Designing a nanobody against prefoldin subunit beta

The target is prefoldin subunit beta from a Thermoprotei archaeon, part of a molecular chaperone. Its binding site combines a strand edge with neighboring helices.

Target sequence: MSVLADVLSRGLRERINRFQQLQGELQTIVLRRQQIELQLREVDAALKEVDKVLGKGANEAKVYKIIGPILISASIEEVKKELEDKKEVLEVRLKTLEKHEALLKKQVESLRKQLEQELRSSGRTVTEAG

Starting nanobody: QVQLVESGGGLVQAGGSLRLSCAASGSDASVVEEGWYRQAPGKERELVAAILGDGITNYADSVKGRFTISRDNAKNTVYLQMNSLKPEDTAVYYCNFVAMKPYYEVIIILYYWGKGTPVTVSS

The two are predicted to dock like this:
């Protein structure tokens, strides 16, 4: 148990706990956004490669879908459609995460400033309230 | 993008030797296998020899000990040294590069083929 927690008022401790909770939520959202961005880059790379094969026809190509531990042969036209649909879904999810991240960043920053002011003021009054 | 041009084929007597060359123009970092196939009249195309990126080679049983595949990275060229040739080796020989490209939930395998170089082994 932190010595700092023993010295602080219950109200200030509750706001510190809320700040830490919001930081955890923000970190989770940032990680999820980064995962979606990585998936989008990979889907875009796959679509570019698929388009090269469809546009040329000079060389032989085979496309396999990965389903768990299994590789299933698939038509390139079917795979293109599935990749385009997946891209659209990922783009919607990305927009939602970016919006949520922006809101959480504002909440975290606002609470950080309030806590800094309260801790600075409490540092002067801690000997009285203590 | 890779384009493959074979050379070195021709007519040779049984017991003779030929060296096939496959010059690659362009590059594809995802190439994992380079090799030679052959197709005799009326037969399906069959693997003759392959060399993997780590240098491991694989040969058809019918050519083991007689054929050697090698790669010159500086010239971007793959060779097939064919010794002790037999009439049964008569075929069109094709150079082949295989690229494997994993993207997201798919794997795209590209096969680059040359136009082929004919080899005829006379008795």
């Amino acid at each position: 148990m932190s010595v700092l927690a023993d010295v602080l008022s219950r109200g200030l401790r509750e706001r510190i706990n809320r700040f830490q909770q919001l930081q955890g939520e923000l970190q989770t959202i940032v990680l999820r956004r980064q995962q979606i961005e990585l998936q989008l880059r990979e889907v875009d790379a796959a679509l570019k490669e698929v388009d090269k094969v469809l546009g040329k026809g000079a060389n032989e190509a085979k496309v396999y879908k990965i389903i768990g531990p299994i590789l299933i042969s698939a038509s390139i036209e079917e795979v293109k459609k599935e990749l385009e649909d997946k891209k659209e879904v990922l783009e919607v999810r990305l927009k939602t995460l970016e919006k949520h991240e922006a809101l959480l960043k504002k909440q975290v920053e606002s609470l950080r400033k309030q806590l800094e002011q309260e801790l600075r003021s409490s540092g002067r009054t801690v000997t009285e309230a203590g | 993008q890779v384009q493959l041009v074979e050379s070195g084929g021709g007519l040779v007597q049984a017991g003779g030797s030929l060296r096939l060359s496959c010059a690659a123009s362009g590059s594809d970092a995802s190439v994992v296998e380079e090799g030679w196939y052959r197709q005799a009249p009326g037969k399906e195309r069959e693997l003759v020899a392959a060399i993997l990126g780590d240098g491991i080679t694989n040969y058809a049983d019918s050519v083991k000990g007689r054929f050697t595949i090698s790669r010159d990275n500086a010239k971007n060229t793959v060779y097939l040294q064919m010794n002790s040739l037999k009439p049964e080796d008569t075929a069109v020989y094709y150079c082949n590069f295989v690229a494997m490209k994993p993207y997201y939930e798919v794997i795209i395998i590209l096969y680059y083929w040359g136009k082929g170089t004919p080899v005829t082994v006379s008795s």

A structure prediction model supplies every structure and binding outcome here; nothing is measured. Numbering is sequential along each chain, without an antibody scheme. All edits lie in the binder's CDR3, whose backbone pairs with target residues Glu60, Lys62, Tyr64 and Ile66. The starting nanobody is our first working design.

1. Tyr103Met/Ile108Asn/Ile109Trp replaces residues resting on the target's Ala45, Ala46 and Glu49 (103), Glu49 and Val63 (108), and Tyr64 (109). Predicted affinity falls sharply relative to the working design. No reliable pose emerges, though a polar Asn beside Val63 plausibly sacrifices hydrophobic contact.

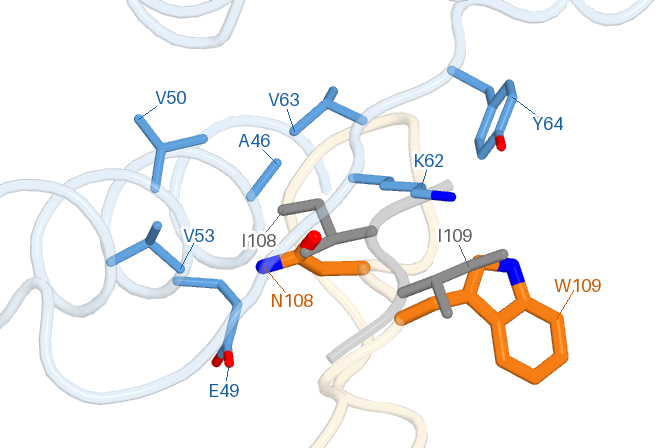
Ile109Trp and Ile108Asn, overlaid on the earlier pose near target Glu49, Val63 and Tyr64, with old side chains gray, new ones orange and target residues blue. In every panel, a dashed line is a polar contact in that particular model; the text counts only contacts that most of the models share.

2. Tyr103Trp/Val106Pro alters the same helix contact and a valine touching target Lys65. Against the working design, it likely loses on binding. Its placement is uncertain, but proline lacks a backbone NH and may distort the paired strand.

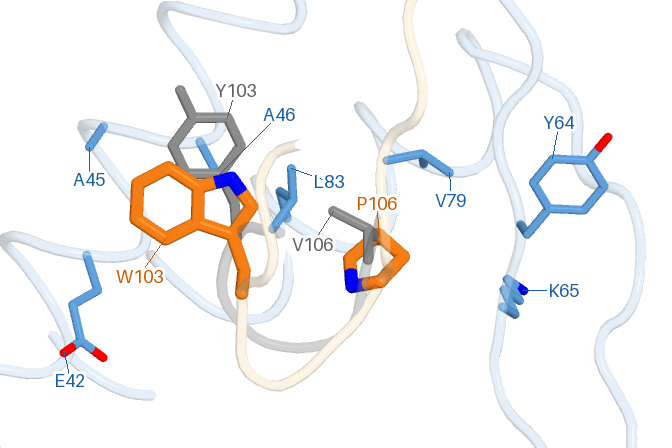
Val106Pro and Tyr103Trp near target Ala45, Ala46 and Lys65.

3. In Tyr111Glu/Tyr112Phe, the first tyrosine lies against target Glu60 and Lys62, while the second grazes Asn59. Introducing the pair decreases predicted affinity. The model cannot settle on a pose; repulsion between the new Glu and target Glu60 is one possibility.

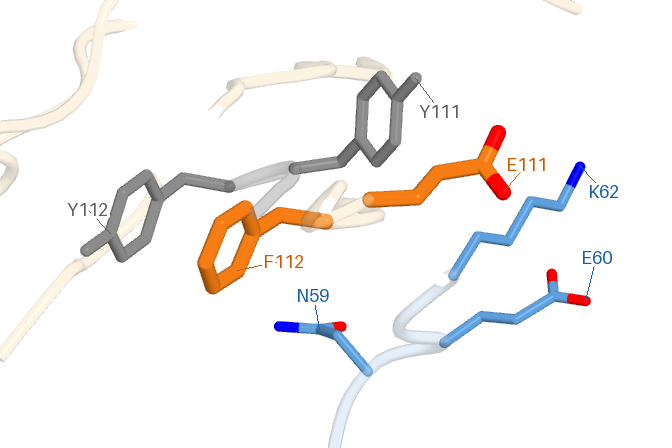
Tyr111Glu and Tyr112Phe near target Asn59, Glu60 and Lys62.

4. Tyr103Gly/Tyr111Val removes the rings covering the target's Ala45–Ala46 patch and Glu60. The bottom line is poorer predicted binding. No trustworthy contacts are available, though glycine leaves no side chain to cover the helix.

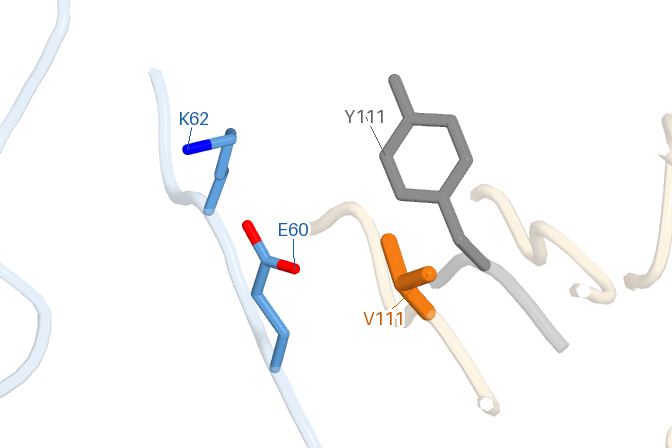
Tyr111Val near target Glu60 and Lys62.

5. Tyr103Asp/Tyr111Asn replaces those same two rings with short polar groups. The computed verdict for binding is impairment. The pose is unresolved, but Asp would bring negative charge toward target Glu42 and Glu49.

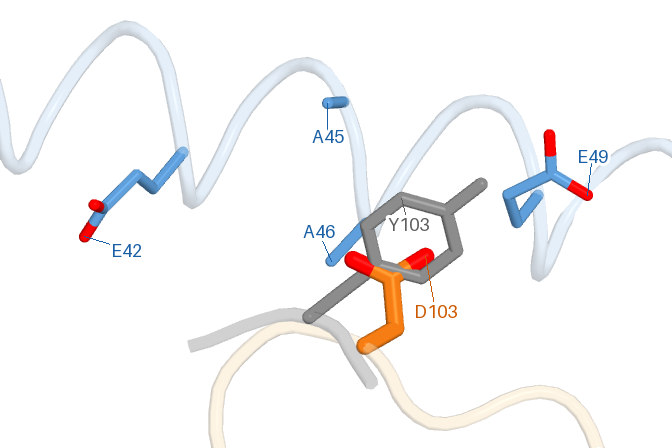
Tyr103Asp near target Glu42, Ala45, Ala46 and Glu49.

6. Ile108Trp/Tyr111Thr enlarges the residue touching target Glu49 and Val63 and shrinks the one on Glu60 and Lys62. Predicted affinity falls. Trp may be too bulky between helix and strand, but without a dependable pose neither edit can be blamed.

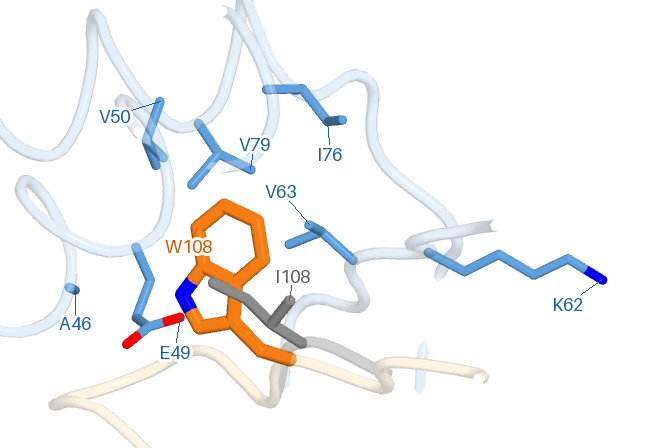
Ile108Trp near target Ala46, Glu49, Val50 and Val63.

7. Tyr104Phe/Leu110Ala trims residues touching the target's Gln39, Glu42, Val43 and Lys86 (104) and Ala61 (110). It likely ties on binding, so the starting nanobody remains the working design. Phe keeps most of those contacts and forms a backbone hydrogen bond to Glu42, while Ala only brushes Glu60 and Ala61. The hydroxyl at 104 therefore seems dispensable.

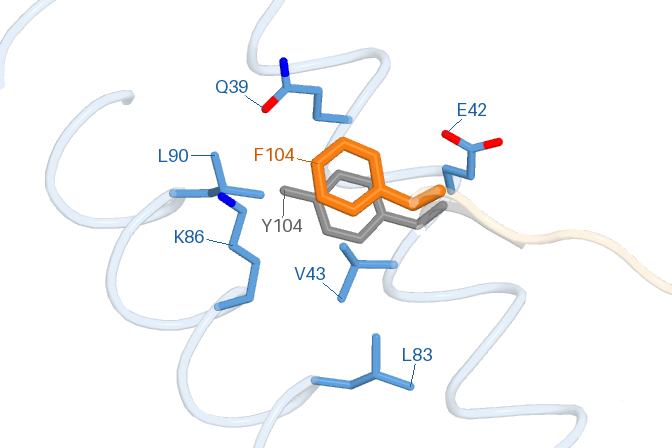
Tyr104Phe near target Gln39, Glu42, Val43 and Lys86.

8. Tyr103Arg/Val106Tyr changes the ring on target Ala45, Ala46 and Glu49, and the valine on Lys65. The pair increases predicted affinity and becomes the working design. Arg keeps the helix contacts and adds a salt bridge to Glu49. Tyr reaches beyond Lys65 to target Val63, Val79 and Leu83 and hydrogen-bonds to Glu82. Charge pairing and added burial may both help, despite binder Lys101 now approaching target Lys52.

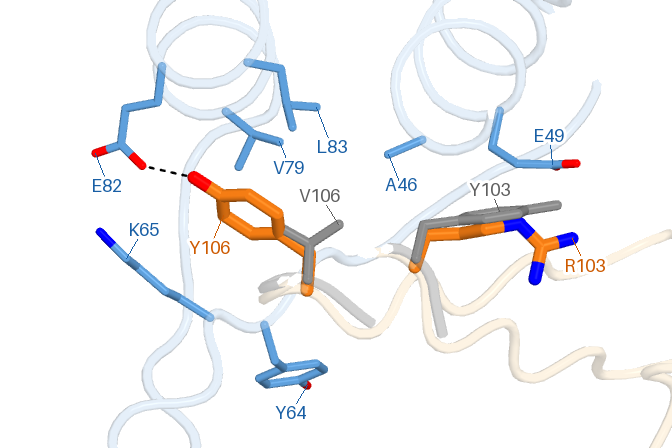
Val106Tyr and Tyr103Arg near target Glu49, Lys65, Val79, Glu82 and Leu83.

9. Tyr104Ile/Tyr106Glu replaces the ring now on target Val43, Leu83 and Lys86, and the ring reaching Val79 and Glu82. The result is much poorer predicted binding. No convincing pose is found; a carboxylate probably suits neither the hydrophobic patch nor nearby Glu82.

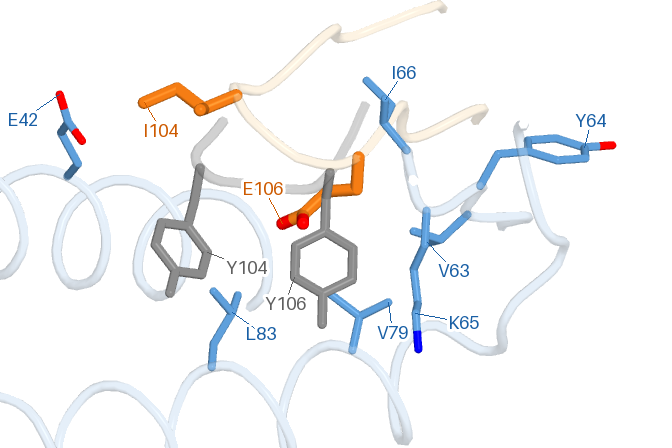
Tyr106Glu and Tyr104Ile near target Glu42, Val63, Val79 and Leu83.

10. Arg103Trp/Tyr104Arg/Tyr106Leu changes the partner of target Glu49 and both rings touching Leu83. The verdict is weaker predicted binding. Trp covers the helix without a salt bridge, Arg contacts only target Glu42, and Leu keeps just Val63 and Lys65. These losses, with binder Trp113's lost hydrogen bond to Glu60, apparently outweigh a new salt bridge from binder Asp28 to target Lys56.

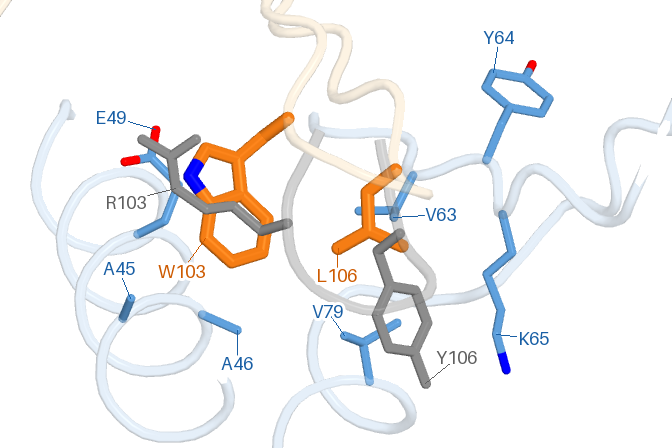
Tyr106Leu and Arg103Trp near target Ala46, Glu49, Val63 and Lys65.

11. Tyr106Asn/Tyr112Leu replaces the ring on target Val63, Val79 and Leu83, and the one skimming Asn59. Predicted affinity drops steeply. The binder cannot be placed with confidence, but small, polar Asn seems unlikely to cover that hydrophobic patch.

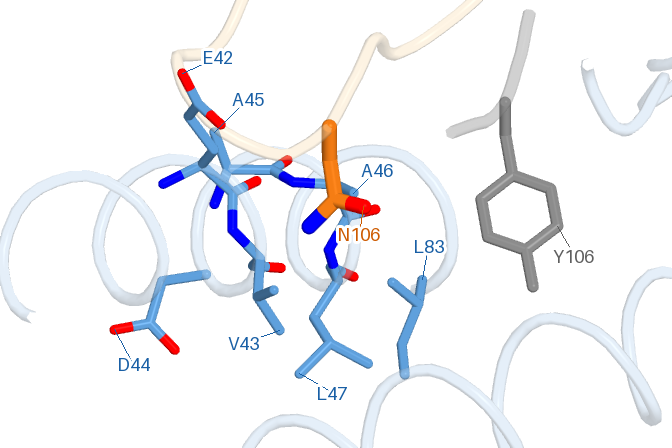
Tyr106Asn, overlaid on the earlier pose near target Val43, Ala46 and Leu83.

12. Ile107Glu/Tyr111His changes side chains lying on target Ile66 and Leu71, and on Glu60 and Lys62. It likely loses on binding to the working design. Both backbone hydrogen bonds survive, but Glu abandons Ile66 and Leu71, His touches only Glu60, and binder Glu105 nears target Glu82. Strand pairing alone appears insufficient to make up for this.

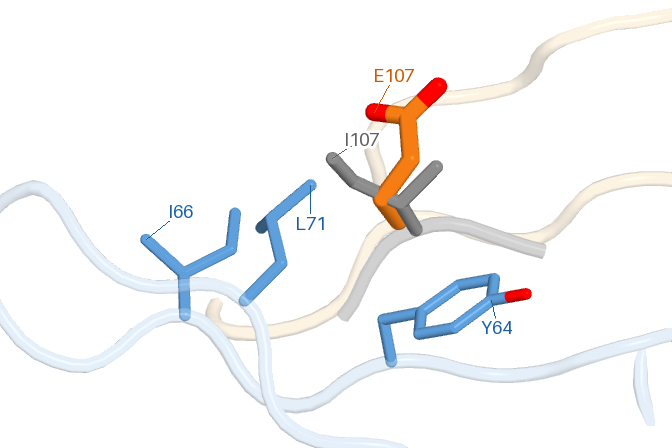
Ile107Glu near target Tyr64, Ile66 and Leu71.

13. Ile107Leu/Leu110Tyr swaps the residue on target Ile66 and Leu71, and a leucine now only grazing Glu49, Val53, Glu60 and Ala61. Introducing both raises predicted affinity, giving a new working design. Leu preserves the contacts at 107. Tyr hydrogen-bonds to target Glu49 and settles against Val53, Ala58 and Ala61. Filling this loosely occupied space is the likelier cause, although the edits are not tested separately.

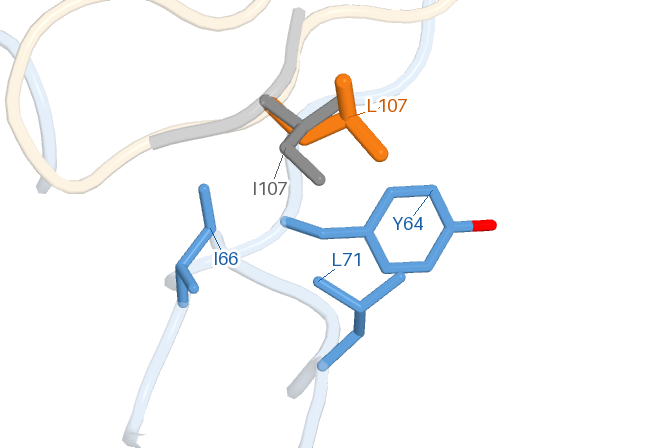
Ile107Leu near target Tyr64, Ile66 and Leu71.

14. Tyr104Pro/Tyr106Leu/Leu107Gln alters contacts with the target's Val43, Leu83 and Lys86 (104), Val63, Val79 and Glu82 (106), and Ile66 and Leu71 (107). Predicted binding comes out far poorer. Pro touches only Glu42, Leu loses Val63 and Glu82, and Gln keeps its predecessor's contacts. Binder Arg103 also loses its salt bridge to Glu49, perhaps because proline reshapes the loop.

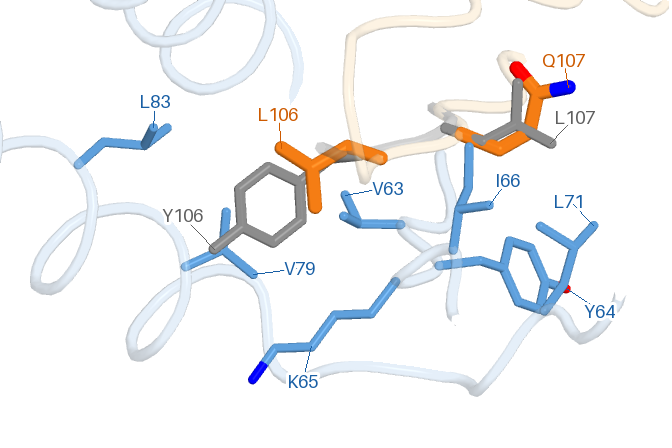
Tyr106Leu and Leu107Gln near target Val63, Ile66, Leu71 and Val79.

15. Ile108Phe/Ile109Gln/Tyr111Asn replaces residues touching the target's Glu49 and Val63 (108), Tyr64 (109), and Glu60 and Lys62 (111). The computed verdict is improvement, and this becomes the working design. Phe adds target Ala46, Val50 and Val53, plausibly fitting where the larger Trp might not. Gln adds a hydrogen bond to Tyr64, and binder Tyr110 gains one to the Glu49 backbone. Asn keeps the pairing with Glu60; since it also appears in design 5, the loss there may owe more to Asp103.

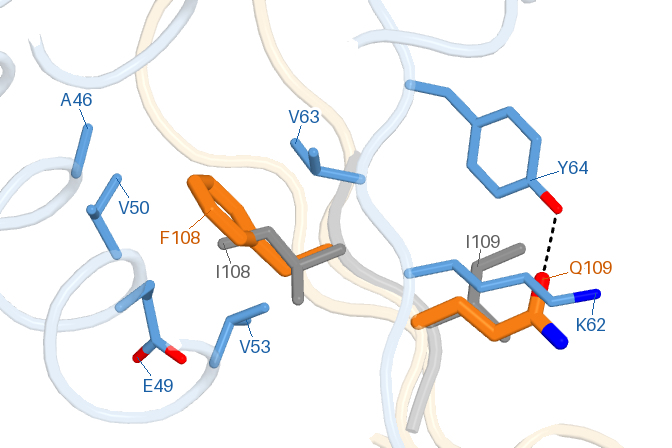
Ile108Phe and Ile109Gln near target Ala46, Val50, Val53, Val63 and Tyr64.

Design 15 is the best overall, carrying the edits of designs 8, 13 and 15. Its predicted binding is far better than the starting nanobody's, with moderate confidence in the modelled interface.

Final sequence: QVQLVESGGGLVQAGGSLRLSCAASGSDASVVEEGWYRQAPGKERELVAAILGDGITNYADSVKGRFTISRDNAKNTVYLQMNSLKPEDTAVYYCNFVAMKPRYEYLFQYNYWGKGTPVTVSS

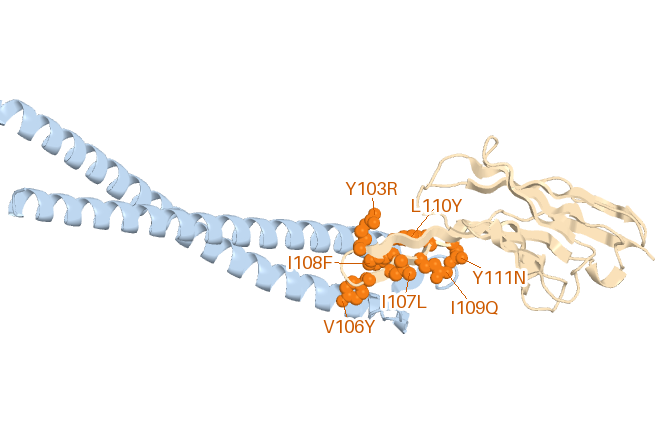
The final complex, with the target pale blue, the binder pale orange and side chains that differ from the start as orange spheres.

The predictions favor a CDR3 that pairs its backbone with the target strand through binder positions 105, 107, 109 and 111, while the even positions reach toward the helices. Aromatic rings suit those positions: Tyr or Phe at 104 by target Val43 and Lys86, Tyr at 106 over Val79 and Leu83 with its hydroxyl toward Glu82, Phe at 108 against Val50 and Val63, and Tyr at 110 beside Glu49 and Val53. They also favor Arg at 103 for target Glu49 and an aliphatic residue at 107 for Ile66 and Leu71, while 109 and 111 accept polar amides.

Because the edits come in groups, each preference is an inference. The predictions argue against acidic residues at 103, 106, 107 and 111, proline at 104 or 106, small polar residues at 106 or 108, and a ring as large as Trp at 108.